Side-chain swaps in an antibody Fv modelled against Cas2

The starting design is an antibody Fv that sits against a helical face and the N-terminal tail of its target, the CRISPR-associated endonuclease Cas2 from Hyphomicrobiales.

Target sequence: MSQTKVLAVFCYDVSKDHARNKLADLLETEAVRVQESVFEGWMSERRAHAIGEKAVRLIASDDSLRIYVLPLGSAMRTFTFGATPPVEADEFHLL

Starting design: VH: EVQLVESGGNLVQPGGSLRLSCEVSGFDIDEDYMSWVRQAPGQGLEWLSIIDTDGETYYAESVKDRFTISRPDSKNTLYLQMNSLRAEDTGTYFCARGRHYLSYYMAVWGQGTTVTVSS VL: DIQMTQSPSSLSASVGDRVTITCQASQDIWFFLNWYQQKPGKAPKLLIYGADFDNTGVSSKFSGSGSGTHFTLTISSLQPEDIATYYCQQDDDDPQSFGGGTKVEIK

Here is the predicted structure of the unmutated complex.
């Protein structure tokens, strides 16, 4: 089957601490935190969508999660400015 | 409202060929993954083949090179061409459909058509 | 290839009992595990996808759980209409594969 990898970018806005921590715990198993509420990981689009399906159960109806799916070539057009990212973001810098 | 109806099951001799059809209604056949699954008498389910939304095809090793899945755009029908049939190919053949182009699970099933391979 | 080991192969329980069926994968399949119900003489019917998502129109008495290599299907209150064979199936990698099935009967 096609296992074409994409760069999945997970961005969330979740108000309650408990829900936000559960969402972050889920995302940490699959991706790397690159900003306080942003995770990135190389995975199939199918896996990124499935993470979204599981994540929506952890958040309230007025919270949000966005998943941007960037094809391989698009990752080379991502620019970073400002402070040095946390060590967990090293994989993002290598892209 | 979505329906899948298999046909073409028959009695055939070993080494023979048979083409199964799965007529689809209630959706366009190329919108989702389509699969074939078989079940020998009194046995469990065996995944055979899948065709994706781009027309790429995948097969179980037991049927690779003998079976061909296809879905010509003009007919809204899924086919399974079975060549070099063996006794162990005897069973009920189901077609099935996913829900979403990212979903490989089989959300909708046909009723099945029976193939018997014997001398 | 990924083998799916399902247990028990058969069980008999009373009306109203809570029933648990297990499925084990030979390698990590994450959450890509589905459950199907097949009544005698009928086509299979999808109950659960992605380990724990209820399929549309399926009774809430069916629930799935697990990840990685160990998965369960639970029937919260067994009724006569639940007499069937239940199959797990992985769709993580080719070839896809089913467990051997669990035949559920009423005492």
């Amino acid at each position: 089957m096609s296992q074409t990898k994409v760069l999945a970018v997970f961005c969330y806005d979740v108000s309650k601490d408990h829900a936000r921590n559960k969402l972050a715990d889920l995302l940490e198993t699959e991706a790397v935190r690159v900003q306080e509420s942003v995770f990135e990981g190389w995975m199939s689009e199918r896996r990124a969508h499935a993470i979204g399906e599981k994540a929506v159960r952890l958040i309230a109806s007025d919270d949000s999660l966005r998943i941007y799916v960037l094809p391989l070539g698009s990752a080379m057009r991502t620019f970073t400015f400002g402070a040095t990212p946390p060590v967990e973001a090293d994989e993002f810098h290598l892209l | 409202e979505v329906q899948l109806v298999e046909s073409g099951g028959n009695l055939v001799q070993p080494g023979g060929s048979l083409r199964l059809s799965c007529e689809v209604s209630g959706f366009d056949i190329d919108e989702d993954y389509m699969s074939w699954v078989r079940q020998a008498p009194g046995q469990g389910l065996e995944w055979l083949s899948i065709i994706d939304t781009d027309g790429e095809t995948y097969y179980a090793e037991s049927v690779k090179d003998r079976f061909t899945i296809s879905r010509p755009d003009s007919k809204n029908t899924l086919y399974l061409q079975m060549n070099s049939l063996r006794a162990e190919d005897t069973g009920t053949y189901f077609c099935a459909r996913g829900r979403h182009y990212l979903s490989y699970y089989m959300a909708v099933w046909g009723q099945g058509t029976t193939v018997t391979v014997s001398s | 290839d990924i083998q799916m080991t399902q247990s028990p192969s058969s069980l008999s329980a009373s009306v109203g009992d809570r029933v648990t069926i297990t499925c084990q994968a030979s390698q990590d399949i994450w959450f890509f595990l589905n459950w199907y119900q097949q009544k005698p003489g009928k086509a299979p019917k999808l109950l659960i996808y992605g380990a724990d998502f209820d399929n549309t129109g399926v009774s809430s008495k069916f629930s799935g759980s697990g990840s990685g290599t160990h998965f369960t299907l639970t029937i919260s209150s067994l009724q006569p209409e639940d007499i069937a064979t239940y199959y797990c199936q992985q769709d993580d990698d080719d070839p896809q594969s089913f467990g051997g099935g669990t035949k559920v009967e009423i005492k």

Numbering runs sequentially along each chain and follows no antibody scheme. Binder residues are marked VH or VL, and all others belong to the target. Every structure and every change in binding described here is computed, and none has been confirmed by measurement.

CDR-H3 meets Glu45, Arg46 and His49, while CDR-L1 covers Glu30, Arg46, Arg47, Ala50, Ile51 and Lys54. CDR-L2 lies along Glu53, Lys54 and Arg57, and CDR-L3 pairs with Arg46. Both chains gather around Met1. Each step is compared with the reference, the best design so far, which at first is the starting design.

Problem: VL Phe32, in CDR-L1, packs against Arg46, Arg47 and Ala50. Is binding predicted to be impaired by VL F32G?

Solution: Yes, severely, and the reference stands. The model cannot place the variant with confidence. Glycine probably leaves a gap where the ring covered Ala50 and the arginine stems, and it may also loosen the loop.

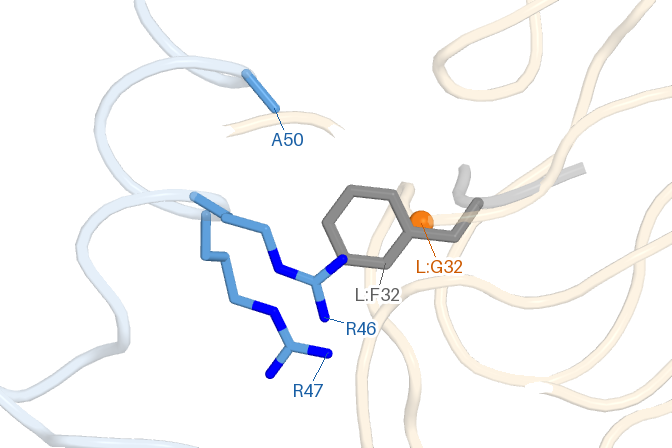
VL F32G beside Arg46, Arg47 and Ala50, with the old side chain gray, the new one orange and the target's residues blue. Dashes in these pictures mark polar contacts in a single prediction; the discussion ignores those that don't recur across predictions.

Problem: VH Leu102, in CDR-H3, rests on Glu45, Arg46 and His49, and its backbone hydrogen-bonds to Arg46. VL Phe31, in CDR-L1, leans on Lys54. Tell me whether VH L102N + VL F31D affects binding in the model.

Solution: It seems to: predicted binding weakens, so neither swap is kept. VH Asn102 retains the Arg46 contacts and hydrogen-bonds to Glu45, but leaves His49. VL Asp31 forms a salt bridge with Lys54, while the VL Gly50 bond to that lysine and some packing on Met1 disappear. The new polar contacts may not repay the lost nonpolar ones, though this step alone cannot say which swap is responsible.

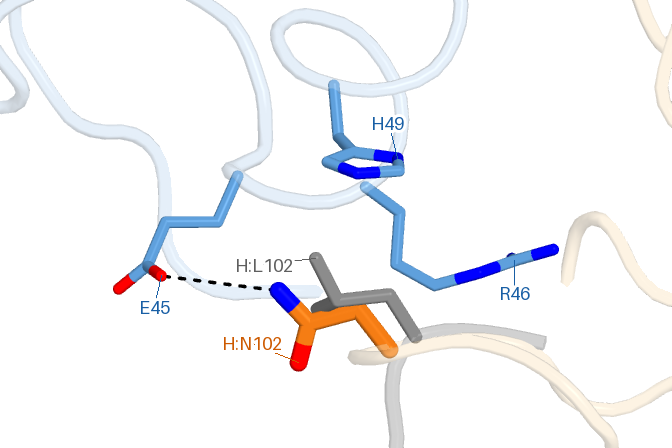
VH L102N with Glu45, Arg46 and His49.

Problem: VH Tyr104, in CDR-H3, touches Met1 and Arg46. Label VH Y104W as a predicted gain, loss or neutral change for binding.

Solution: Gain, and this variant becomes the reference. VH Trp104 keeps both partners and reaches Gln3, although VL Phe32 slips off Arg47 and VL Gln96 eases away from Met1. The broader indole ring likely covers more of the surface between the tail and the helix.

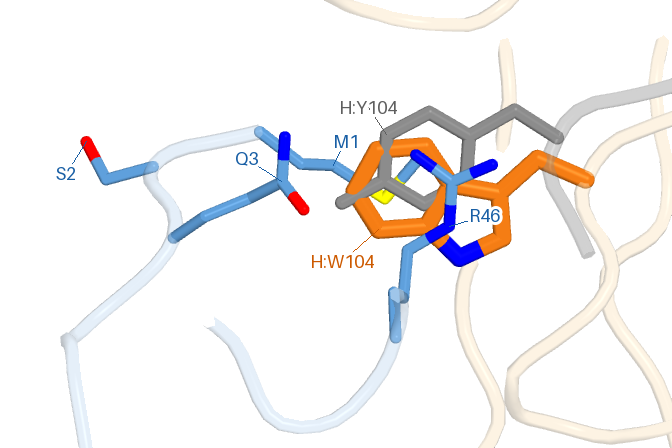
VH Y104W with Met1, Ser2, Gln3 and Arg46.

Problem: VH Tyr58, in CDR-H2, packs on Met1, and VH Leu102 lies against Glu45, Arg46 and His49. Judge VH Y58L + L102S: does predicted binding drop?

Solution: Yes, it drops steeply, and the reference is unchanged. No reliable pose emerges. Both side chains shrink, plausibly thinning the packing at tail and helix together, but their shares cannot be separated.

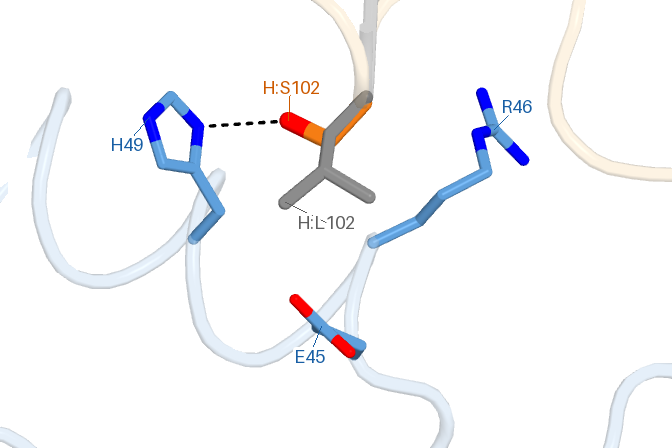
VH L102S with Glu45, Arg46 and His49.

Problem: In the reference, VH Tyr33 of CDR-H1 contacts Met1, and the framework residue VL Tyr49 only grazes Glu53. True or false: VH Y33G + VL Y49L changes predicted binding very little.

Solution: False; it deteriorates sharply and the pair is discarded. The variant's placement is uncertain. Losing a ring beside Met1 may matter, and either tyrosine could also support the neighbouring loops.

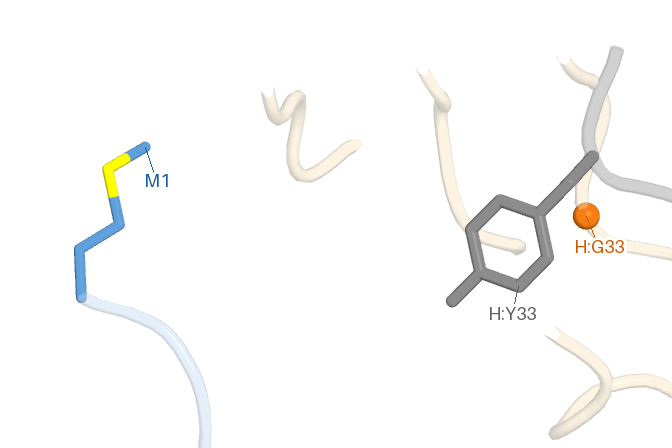
VH Y33G with Met1.

Problem: VH Trp104 spans Met1, Gln3 and Arg46, and VL Phe31 rests on Lys54. Is predicted binding impaired by VH W104Y + VL F31D?

Solution: No, it is roughly preserved, and the reference stays. The restored tyrosine gives up Gln3, while VL Asp31 again bridges to Lys54. Since tryptophan did better than tyrosine on its own, the aspartate may be making up the difference. This variant also differs from the second step's only at VH 102, which points to the asparagine as that step's likely liability.

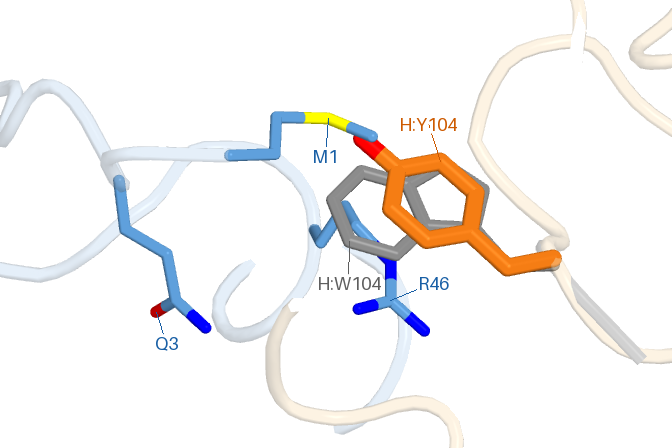
VH W104Y with Met1, Gln3 and Arg46.

Problem: In CDR-L3, VL Asp91 holds Arg46 through a salt bridge and a backbone hydrogen bond, and VL Asp92 has a backbone bond to Gln3. Tell me whether VL D91S + D92N affects modelled binding.

Solution: It seems to: modelled binding weakens greatly, and the swaps are dropped. There is no trustworthy pose to inspect. Both swaps remove negative charge near a basic patch, and the broken pairing with Arg46 is a plausible, unisolated cause.

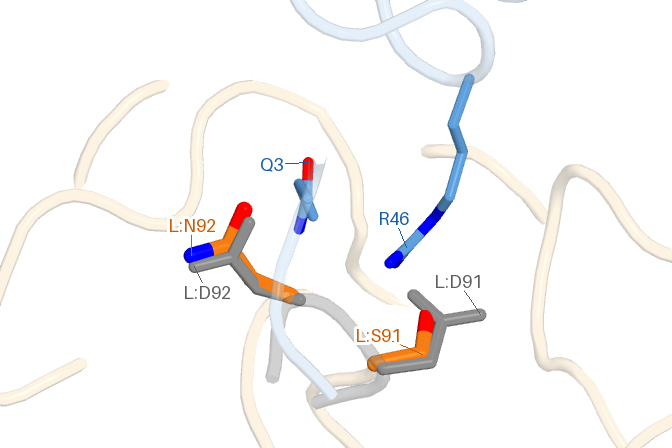
VL D91S + D92N with Gln3 and Arg46.

Problem: VL Phe31 contacts Lys54, and VL Asp91 pairs with Arg46. Label VL F31A + D91Q as gain, loss or neutral for predicted binding.

Solution: Loss, a large one, so the reference remains. The model settles on no dependable arrangement. Glutamine can hydrogen-bond but lacks the charge to match Arg46, while alanine offers Lys54 neither a ring nor an acid. Either could contribute.

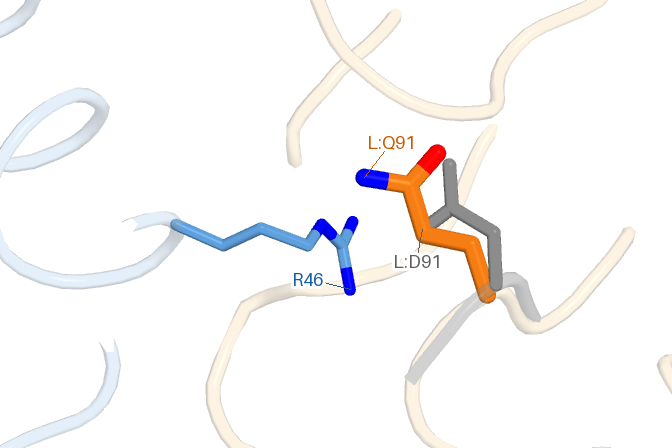
VL D91Q with Arg46, the variant laid onto the earlier design's pose.

Problem: VL Trp30, in CDR-L1, hydrogen-bonds to Glu30 and packs against it, Arg47, Ala50 and Ile51. Judge VL W30E: does binding drop in the prediction?

Solution: Yes, it is predicted to drop heavily, and the tryptophan stays. The pose shifts, and VL Glu30 pairs with Lys5 instead. VH Ser103 and VH Tyr105 gain hydrogen bonds to Glu53, while VL Asp52 loses its bridge to Arg57. An acid probably suits the original site poorly, since it cannot cover the nonpolar patch and would face the target's Glu30.

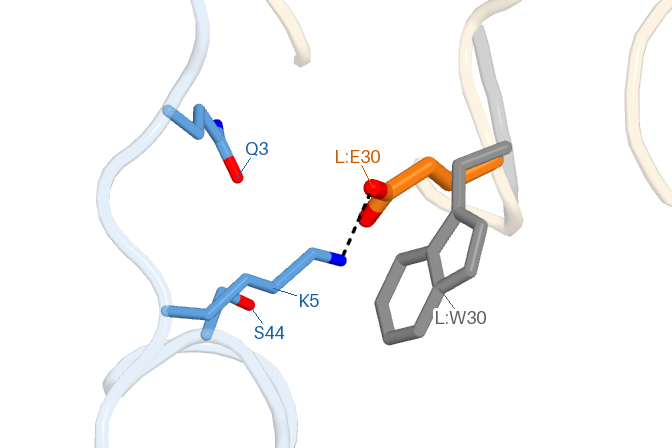
VL W30E with Gln3, Lys5 and Ser44, the old binder laid onto the new pose.

Problem: VL Phe32 now lies on Arg46 and Ala50, and the backbone of VL Asp92 bonds to Gln3. True or false: VL F32I + D92P makes little difference to computed binding.

Solution: False; computed binding is far poorer, and neither swap goes forward. No convincing pose is found. Branched isoleucine may be a poor substitute for a flat ring, and proline removes a charge and constrains the backbone, so the cause is ambiguous.

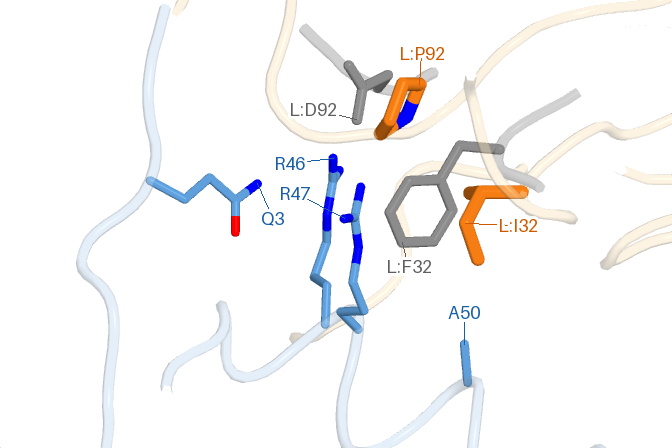
VL F32I + D92P with Gln3, Arg46, Arg47 and Ala50.

Problem: VL Asp54, in CDR-L2, has no lasting contact with the target. Is predicted binding impaired by VL D54L?

Solution: No, it is preserved, and the reference keeps its aspartate. The leucine finds no steady partner either, which likely explains the indifference in this pose.

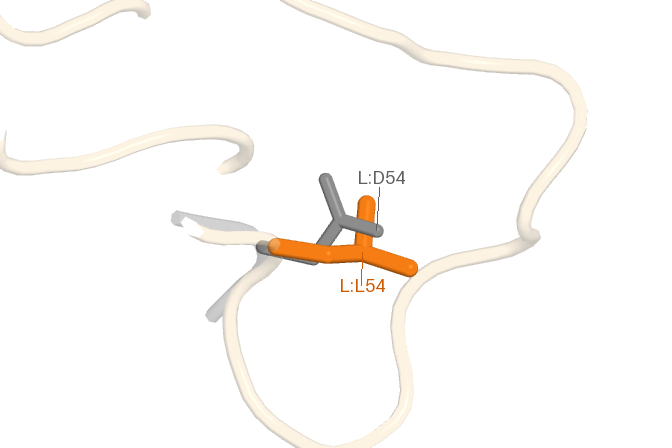
VL D54L, with no target residue near enough to be drawn.

Problem: VL Phe53, in CDR-L2, lies across Glu53, Lys54 and Arg57, while VL Gln96, in CDR-L3, just brushes Met1. Tell me whether VL F53W + Q96L alters predicted binding.

Solution: It seems to: predicted binding weakens, and the pair is set aside. VL Trp53 keeps the same partners, VL Leu96 packs on Met1, and VL Asp92 gains a salt bridge to Arg47, but VH Tyr33 loses Met1. Crowding at either site is possible, though the contacts do not clearly explain the decline.

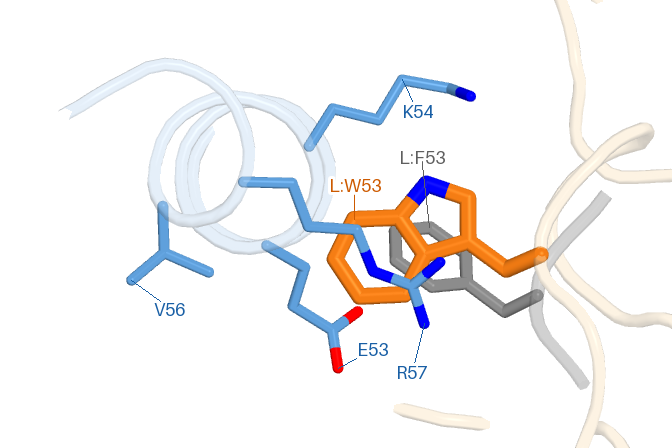
VL F53W with Glu53, Lys54, Val56 and Arg57.

Problem: VH Glu56, in CDR-H2, makes no steady target contact, and VL Phe53 covers Glu53, Lys54 and Arg57. Label VH E56Y + VL F53L as a computed gain, loss or neutral change for binding.

Solution: Gain, a large one, giving a new reference. VH Tyr56 still has no steady partner, and VL Leu53 keeps the ring's neighbours. VH Ser103 and VH Tyr105 now hydrogen-bond to Glu53, and VL Phe32 regains Arg47, while VH Trp104 leaves Gln3 and VL Asp52 loses its bridge to Arg57. The smaller leucine may let the helix settle differently, but neither swap is tested alone. The same Glu53 bonds appeared with VL W30E, so they do not suffice by themselves.

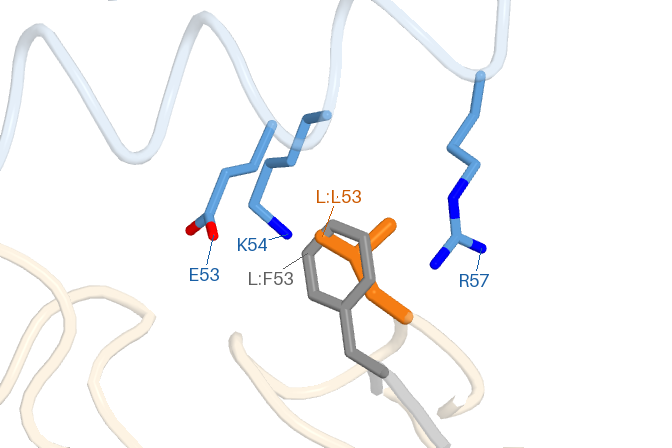
VL F53L with Glu53, Lys54 and Arg57.

Problem: In the new reference, VL Phe32 packs against Arg46 and Arg47. Judge VL F32N: does modelled binding drop?

Solution: Yes, it falls a long way, and phenylalanine is retained. The variant has no well-defined pose. A small polar amide probably cannot replace a ring against the arginines, consistent with the variants carrying glycine or isoleucine here.

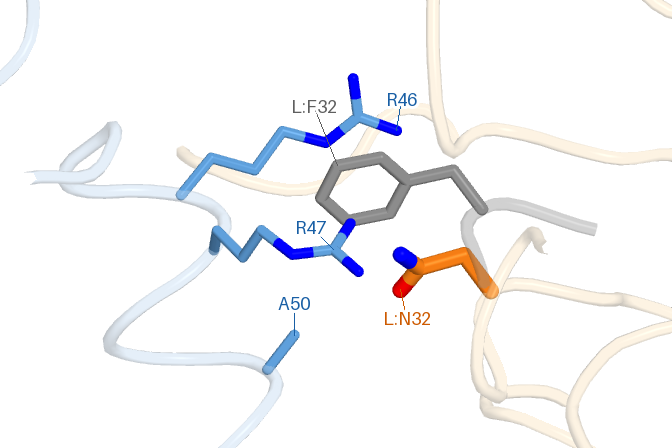
VL F32N with Arg46, Arg47 and Ala50.

Problem: VL Asp52, in CDR-L2, forms a salt bridge with Lys54. True or false: VL D52N changes predicted binding very little.

Solution: True, and the reference stands. VL Asn52 hydrogen-bonds to the same lysine, suggesting that a neutral polar partner is enough here.

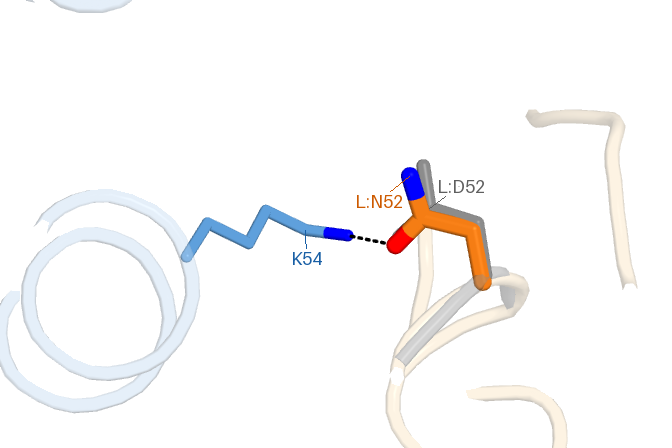
VL D52N with Lys54.

The best design overall carries VH Y104W + VH E56Y + VL F53L. It has a confidently modelled interface and is predicted to bind far better than the start.

Final design: VH: EVQLVESGGNLVQPGGSLRLSCEVSGFDIDEDYMSWVRQAPGQGLEWLSIIDTDGYTYYAESVKDRFTISRPDSKNTLYLQMNSLRAEDTGTYFCARGRHYLSWYMAVWGQGTTVTVSS VL: DIQMTQSPSSLSASVGDRVTITCQASQDIWFFLNWYQQKPGKAPKLLIYGADLDNTGVSSKFSGSGSGTHFTLTISSLQPEDIATYYCQQDDDDPQSFGGGTKVEIK

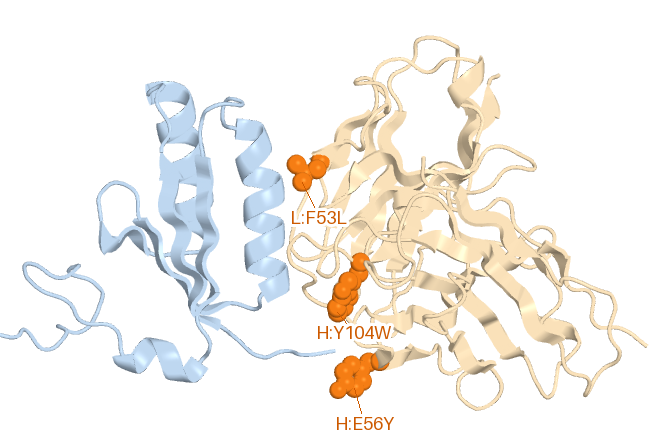
The whole final complex, with the target pale blue, the binder pale orange and side chains that differ from the start as orange spheres.

For this target, the predictions favor large nonpolar side chains against the helix: tryptophan at VL 30 over Arg47, Ala50 and Ile51, phenylalanine at VL 32 against the arginines, and leucine at VH 102 by His49. They prefer tryptophan at VH 104, between Met1 and Arg46. Paired swaps lend more tentative support to keeping VL Asp91 opposite Arg46 and VH Tyr33 and Tyr58 around Met1, and to combining VL Leu53 with VH Tyr56.

The edge near Lys54 appears more tolerant, accepting aspartate at VL 31 and asparagine at VL 52. VL 54 accepts leucine in the earlier pose, although its aspartate pairs with Arg57 in the final one. The predictions argue against shrinking the central rings or trading nonpolar packing for polar contacts, even when a new salt bridge or hydrogen bond appears.